Biochemist: The target is an SseB N-terminal domain-containing protein from Desulfuromonas, possibly just one domain of it, and the binder is a nanobody.

Target sequence: MTELDQALADYIEDEQKQGAFYDLVLNTKFYIPVYDEDKENVGKKDIQKDDSIEPVILESEGNHYLMMFENEERLSGWAKEQVSFVVLPGFVIVQMTPEKLYWAMNMGTDYQKQFVPEEISWLKDVVQQNLDEQEGAGEE

Starting nanobody: EVQLVESGGGLVQAGGSLRLSCVASGIDLGKQPTAWYRQPPGNERDWVATIFDNLIFYADSVKGRFTVSRDNAKNTLYLQMNSLEPEDTATYYCWDFNEKIWGQGTLVTVSS

Predicted starting complex, target first:
């Protein structure tokens, strides 16, 4: 049970805990499975160095989900094998998520959560507000 | 000011190919997530692909047929479209996630 798992559980019991939960989501480094043709070189990929990295997006009932996991064990448990992945903080994932895409976090665990596009859109606004404050306040 | 300018659209037969370009000014495409979207006639805008560094997302409908690339020296995003189908007919737009701006669009028409 992780700090994020506890924050999700707390938010489910008390809606006023949502701020603590979403702050953790934005600051958590998520393991995102990626397609990889080279089965012998399965492992962590570096988006700044490796070419053409494509994350796994799954379709269910007409909706498309970006898969993300808090750690490699949860990712490989869901995949039933070792798979290639990238590691990105939640605030980066938020900024690059296209419209109408869902998130599926920690699927296959007791702490799974699906994020709807409207929820992600709200998180985009939160991240943008924080960036504006940082750029306006933190420079000399 | 930030600007995105798409080009390369046109009329093409089914099975054909086109390459679209999006030239950016006022931002550095290599440092921000950017995307291709399309709007079919009479329909809502649909996501096509996103790029951030070398991380590239594709919509299922275009996977295996479309390829995104970027030329940082020219600050230009490309969309290589192969095996085009009539349902690919749309106005294609470049989008920047940080500045939340669109280009003017470039029309692609795929005839059967």
């Amino acid at each position: 049970m992780t700090e994020l798992d506890q924050a999700l559980a707390d938010y489910i019991e008390d809606e006023q805990k949502q701020g603590a939960f979403y702050d953790l989501v934005l600051n958590t480094k998520f393991y995102i499975p990626v397609y990889d043709e080279d089965k012998e070189n399965v492992g962590k990929k570096d988006i700044q160095k490796d070419d053409s990295i494509e994350p796994v997006i799954l379709e269910s009932e007409g909706n498309h989900y970006l898969m993300m996991f808090e750690n490699e064990e949860r990712l490989s448990g869901w995949a039933k094998e070792q798979v290639s992945f990238v590691v990105l903080p939640g605030f980066v994932i938020v900024q690059m998520t296209p419209e109408k895409l869902y998130w599926a976090m920690n699927m296959g665990t007791d702490y799974q959560k699906q994020f709807v596009p409207e929820e992600i859109s709200w998180l985009k606004d939160v991240v943008q507000q924080n960036l504006d404050e940082q750029e306006g306040a933190g420079e000399e | 000011e930030v600007q995105l300018v798409e080009s390369g659209g046109g009329l093409v037969q089914a099975g054909g190919s086109l390459r679209l370009s999006c030239v950016a000014s006022g931002i550095d495409l290599g440092k921000q997530p950017t995307a291709w979207y399309r709007q079919p006639p009479g329909n809502e805008r649909d996501w096509v692909a996103t790029i951030f560094d070398n991380l590239i997302f594709y919509a299922d409908s275009v996977k295996g047929r479309f390829t995104v690339s970027r030329d940082n020296a020219k600050n230009t995003l490309y969309l290589q479209m192969n095996s085009l189908e009539p349902e690919d007919t749309a106005t294609y737009y470049c989008w920047d996630f940080n500045e939340k701006i669109w280009g003017q669009g470039t029309l692609v028409t795929v005839s059967s």

Which site are we looking at?

Structural biologist: Mainly the target's loop from I47 to P55, and a helix carrying V92 and M96 that leads into a loop with P98, E99 and K100. Numbering is sequential along each chain, without an antibody scheme. All structures and outcomes here are computed predictions, untested by experiment.

Biochemist: What does T50V, in the nanobody's CDR2, do?

Structural biologist: Predicted binding is greatly improved. The starting nanobody cannot be placed reliably on the target, whereas this mutant docks with V50 against target P98. Replacing threonine's hydroxyl with a methyl group probably suits the nonpolar proline ring. This becomes the baseline, the design that further changes build on.

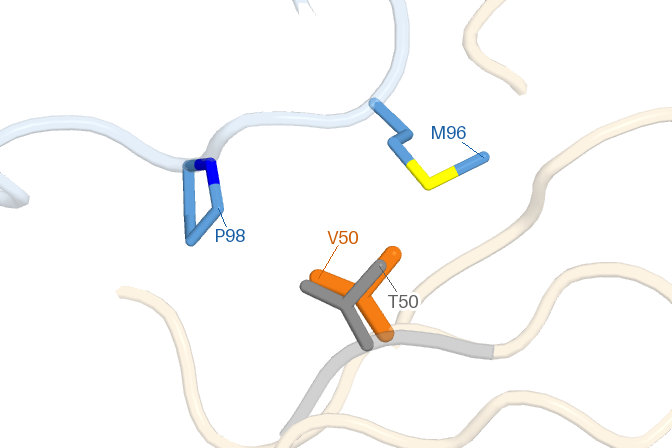
T50V near target M96 and P98, with the old side chain gray, the new one orange and target residues blue. Only one of the repeated predictions is pictured each time, with dashes for its possible hydrogen bonds; the description keeps to bonds found in a majority of the models.

Biochemist: How about P33W in CDR1 together with N54M in CDR2?

Structural biologist: That mutant is far inferior by the score. In the baseline, binder P33 rests on target M96. Binder N54 makes backbone-to-backbone hydrogen bonds with target I47 and I53, and its side chain bonds to the backbone of target I47 and D50. The mutant has no dependable docking. Tryptophan adds bulk and methionine lacks the amide, so either could be responsible.

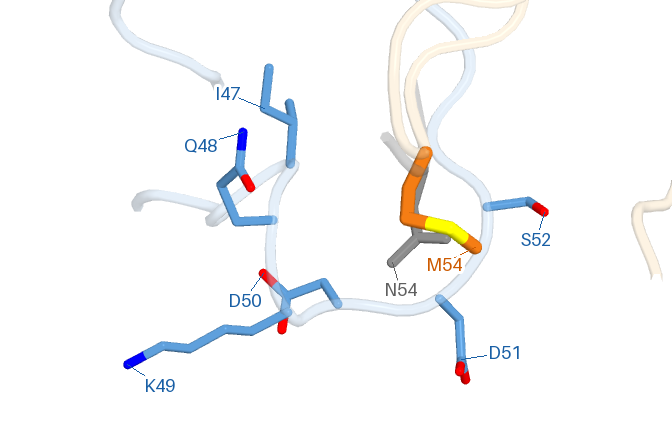
N54M beside the target loop from I47 to S52.

Biochemist: And N54D alone?

Structural biologist: It is predicted to diminish binding sharply, leaving no convincing complex. Aspartate has asparagine's shape, but its side chain cannot donate hydrogen bonds to backbone carbonyls. It would also bring negative charge close to target D50 and D51, which likely repel it.

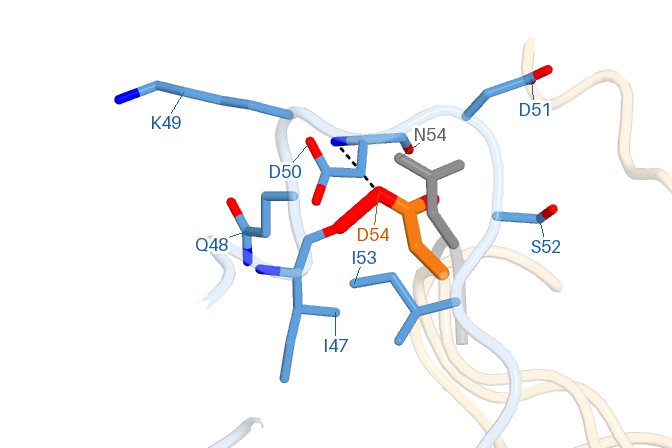
N54D with target residues I47 to I53.

Biochemist: What if D53Y is paired with N54V?

Structural biologist: Predicted binding is greatly reduced. Binder Y53 lies against target I47 and Q48, as the aspartate does, and binder L55 gains contact with target V86. Binder V54 keeps the backbone pairing and touches the loop, but loses the side-chain hydrogen bonds. A branched valine may fit poorly here, though its effect cannot be separated from the tyrosine's.

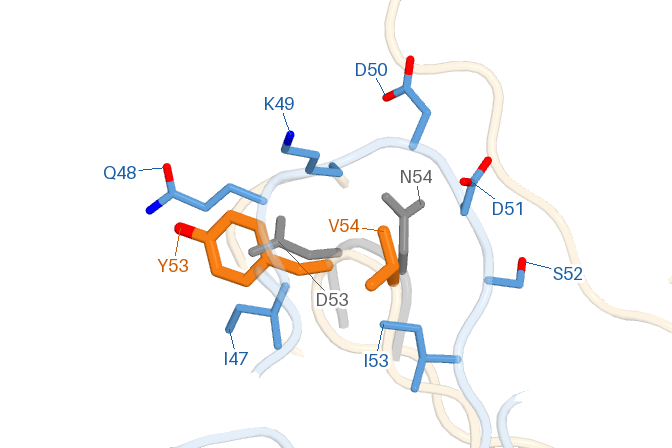
D53Y and N54V along the target's I47 to I53 loop.

Biochemist: Further along CDR2, what happens with Y58W?

Structural biologist: Predicted binding is essentially unchanged, so the baseline keeps Y58. Either ring leans on target E54 without complementing its charge. Elsewhere, binder V50 reaches target M96 and binder D60 hydrogen-bonds to target H64, while binder P33 and D46 lose their packing on target M96 and K100, respectively. These shifts may cancel.

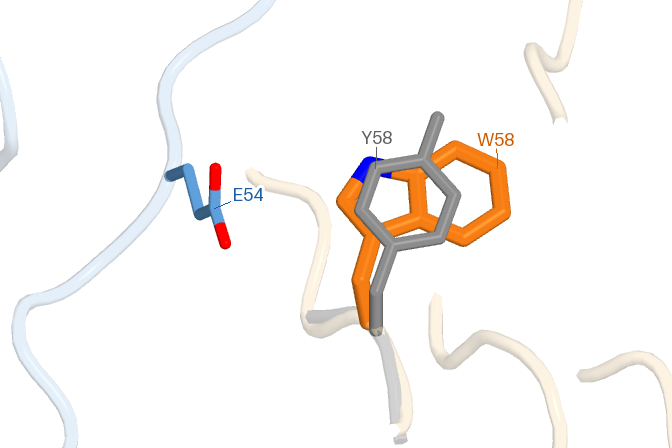
Y58W next to target E54.

Biochemist: How does N54Q fare?

Structural biologist: By the score it is far inferior, and no reliable binding mode emerges. Glutamine retains the amide but carries it one carbon further out. I infer that it is too long to reproduce asparagine's bonds to target I47 and D50, or to fit beside that loop.

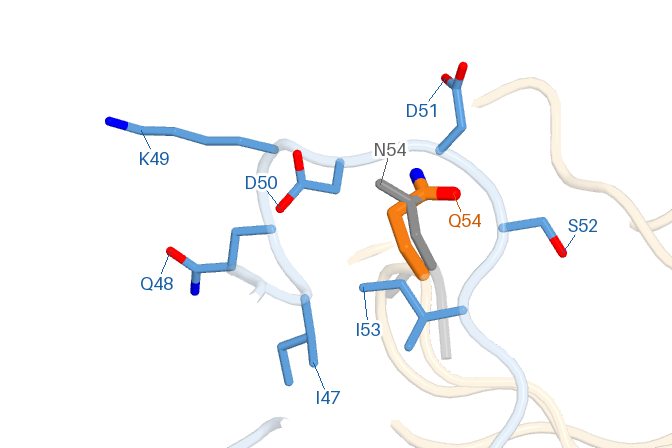
N54Q and the target segment from I47 to I53.

Biochemist: What about F52L, also in CDR2?

Structural biologist: Predicted binding is about the same, and F52 stays. The phenylalanine touches a hydrophobic patch of target I47, V92 and M96. Leucine gives up V92 but holds the others, which seems sufficient. Binder V50 also picks up target M96, while binder D46 stops packing against target K100.

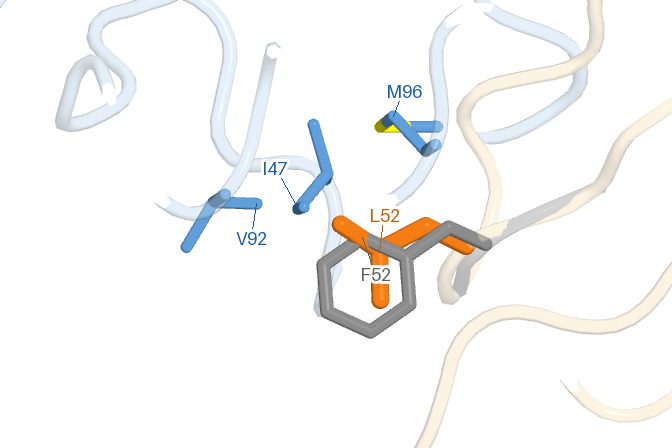
F52L among target I47, V92 and M96.

Biochemist: And I56V in the same loop?

Structural biologist: This leaves predicted binding effectively unchanged and is not kept. Both residues hydrogen-bond to target I53 backbone to backbone, which may explain why a shorter side chain matters little. Binder F57 loses contact with target L66 and L101, and binder Y58 with target E54, at no evident cost.

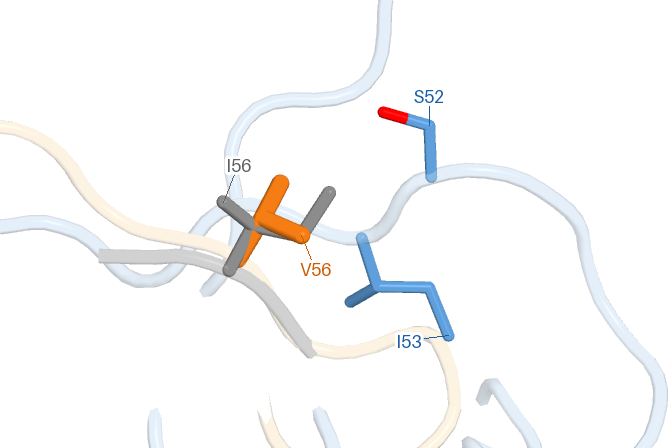
I56V beside target S52 and I53.

Biochemist: Suppose N54A comes with F97Y in CDR3?

Structural biologist: The mutant is roughly level by the score, so the baseline stands. Binder A54 preserves the backbone bonds to target I47 and I53. Binder F97 sits on target M96, whereas Y97 only grazes target Q95, P98 and E99. Binder P33 also leaves target M96, and binder D53 leaves target Q48. The amide at 54 is thus dispensable in this pairing: perhaps a small residue fits well enough, or the tyrosine compensates.

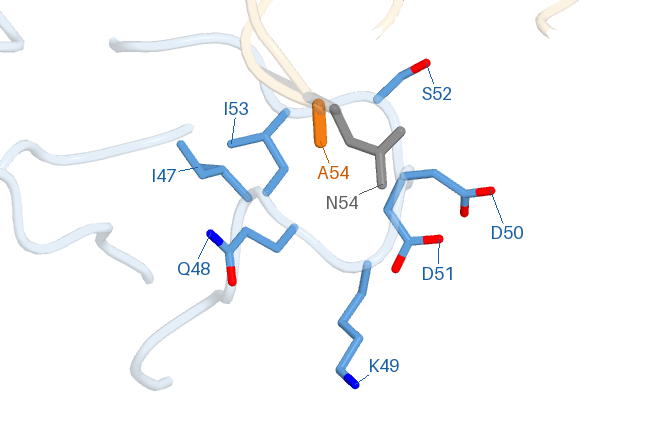
N54A alongside target I47 to I53.

Biochemist: What comes of F57L in CDR2?

Structural biologist: It is predicted to boost binding strongly, and joins V50 in the baseline. Phenylalanine contacts target P55, L66, M96 and L101, while leucine contacts target P55, I57 and M96. Binder F52, D53 and L55 lose contacts with target M96, Q48 and I53, respectively. The contacts alone don't explain so large a gain, but a smaller, more flexible hydrophobic side chain may settle better into this nonpolar surface.

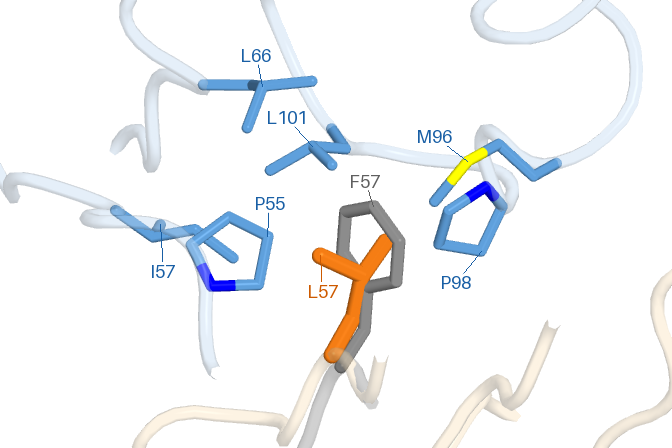
F57L with target P55, I57, L66, M96, P98 and L101.

Biochemist: On that baseline, what does F52A do?

Structural biologist: Predicted binding is reduced. Alanine touches target M96 but gives up the ring's contacts with target I47 and V92, and binder K63 loses its hydrogen bond to target Y35. Since leucine is tolerated on the earlier baseline, the position probably needs hydrophobic bulk more than aromaticity.

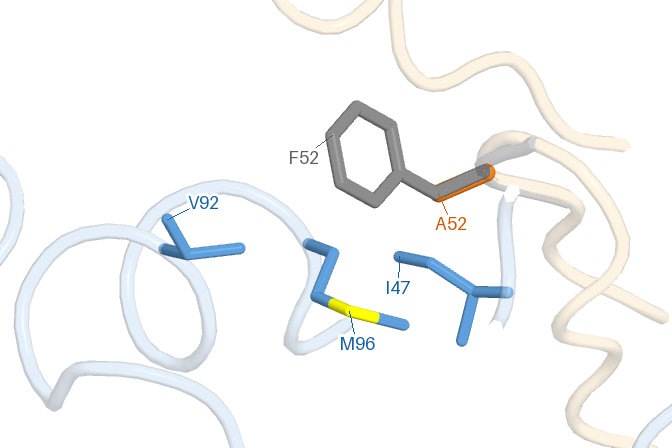
F52A near target I47, V92 and M96.

Biochemist: And its neighbour, with D53S?

Structural biologist: Predicted binding is practically unchanged, and the change is not adopted. Serine stays against target I47 and adds a hydrogen bond to its backbone. Apparently that bond and the removal of a negative charge bring little net benefit.

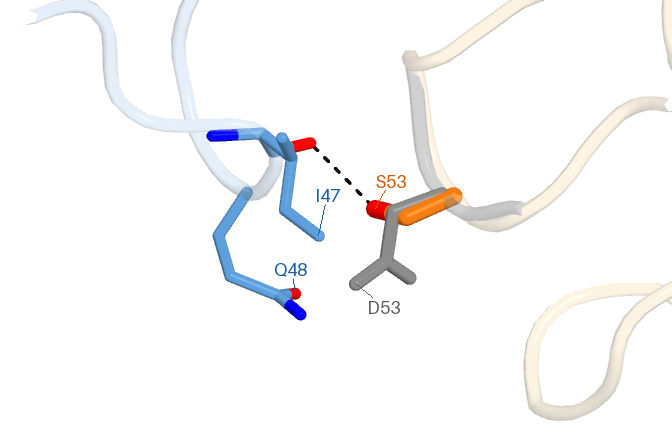
D53S beside target I47 and Q48.

Biochemist: What is the result for N54P?

Structural biologist: The change is predicted to diminish binding severely, and the nanobody has no credible placement. Proline lacks both the side-chain amide and a backbone NH, and it restricts the backbone's shape. That probably disrupts the pairing with target I47 and I53, which alanine preserves.

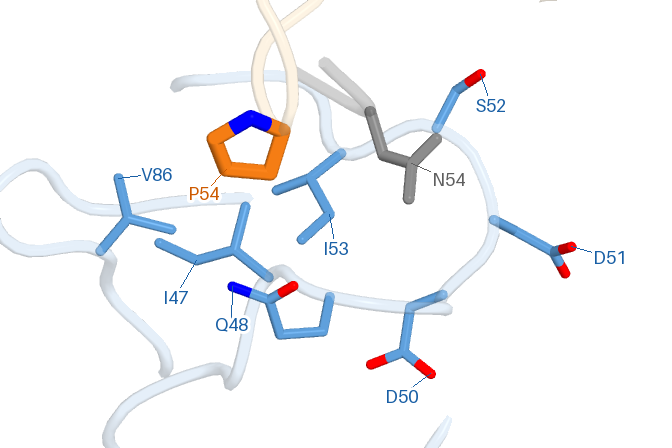
N54P with target I47, Q48, D50 to I53 and V86.

Biochemist: How does L57G compare with the baseline?

Structural biologist: It is far inferior by the score, with no trustworthy docking. Glycine removes the side chain that covers target P55, I57 and M96, and may loosen CDR2 as well. Leucine's advantage over phenylalanine evidently doesn't mean that smaller is always better.

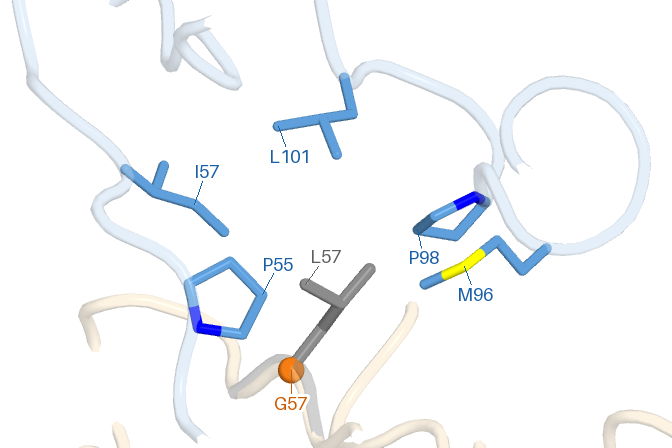
L57G laid onto the baseline's pose, with target P55, I57, M96, P98 and L101.

Biochemist: And L57R?

Structural biologist: Predicted binding is again greatly reduced, and the complex is too uncertain to read contacts from. Arginine would put a long, charged side chain where leucine meets nonpolar ones, so crowding and the cost of burying a charge are both plausible causes.

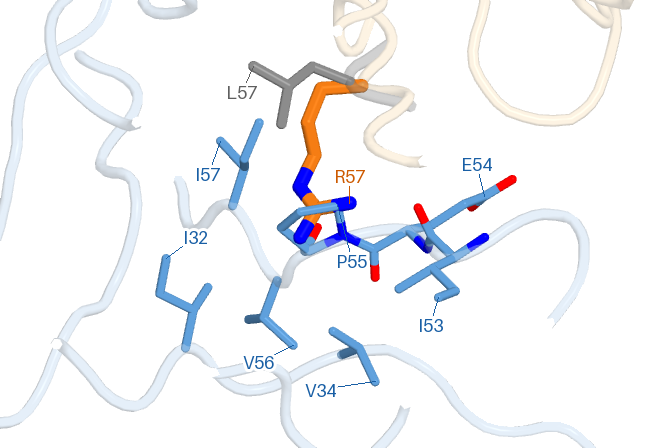
L57R laid onto the baseline's pose, with target I32, V34 and I53 to I57.

Biochemist: What about D53K combined with Y58R?

Structural biologist: This mutant is superior by the score, and both changes enter the baseline. Binder R58 forms a salt bridge with target E54, where tyrosine merely rests against it. Binder K53 keeps the contact with target I47 and adds Q48. Positive charge plausibly suits a target loop bearing D50, D51 and E54, but neither change appears alone, so the credit belongs to the pair.

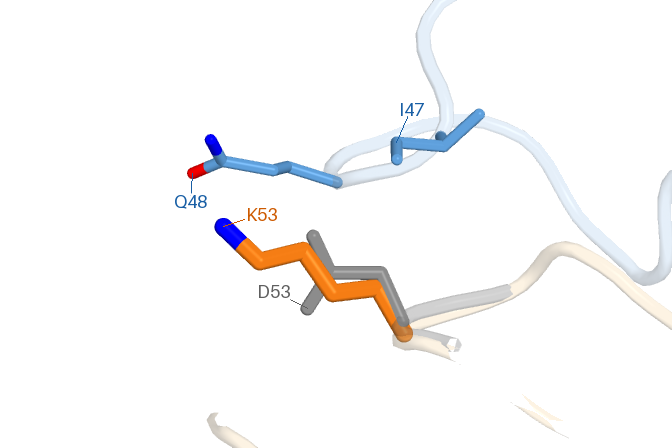
D53K next to target I47 and Q48.

Biochemist: And F52S together with F97L?

Structural biologist: Together they are predicted to diminish binding greatly. Binder F52 covers target I47, V92 and M96 in this baseline, while serine only brushes M96. At binder position 97, leucine contacts target P98 instead of M96. Binder K53 loses its packing on target I47, binder N54 its backbone pairing with that residue, and binder K100 its hydrogen bond to target Q128. New contacts from binder L55 to target I53 and L88, and binder I56 to target S52, don't compensate. Uncovering the hydrophobic patch is a likely cause, though each change's share is unknown.

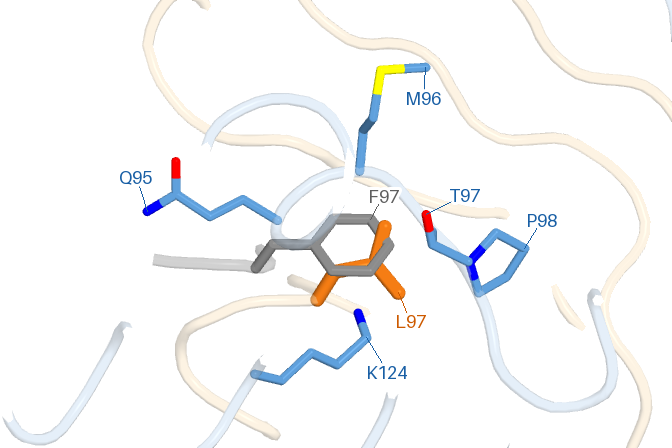
F97L with target Q95 to P98 and K124.

Biochemist: Which design comes out best overall?

Structural biologist: The one carrying T50V, D53K, F57L and Y58R. Its predicted binding is greatly improved over the start, and its interface is modelled with confidence.

Final nanobody: EVQLVESGGGLVQAGGSLRLSCVASGIDLGKQPTAWYRQPPGNERDWVAVIFKNLILRADSVKGRFTVSRDNAKNTLYLQMNSLEPEDTATYYCWDFNEKIWGQGTLVTVSS

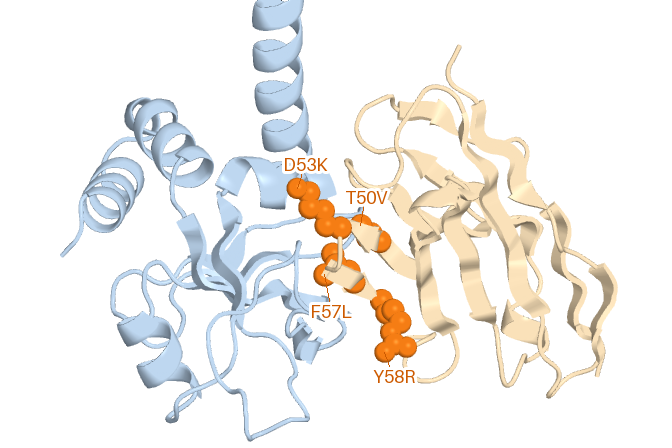
The whole final complex, with the target pale blue, the binder pale orange and side chains that differ from the start as orange spheres.

Biochemist: So what does this target want from a binder?

Structural biologist: The predictions favor an interface led by CDR2, with hydrophobic side chains of suitable size: valine at 50 against target P98, phenylalanine or leucine at 52 near target I47, and leucine at 57 on target P55 and M96. Binder P33, L55 and F97 also gather around that methionine.

They also favor backbone pairing from binder positions 54 and 56 to the target loop, with asparagine at 54, or possibly alanine, and isoleucine or valine at 56. Lysine at 53 and arginine at 58 help as a pair, the arginine meeting target E54. In the framework, binder Y37 and W47 hydrogen-bond to target E99, and binder D46 forms a salt bridge with target K100.

The predictions argue against threonine at 50, very small residues at 52, glycine or arginine at 57, and an acidic residue, a longer side chain or proline at 54.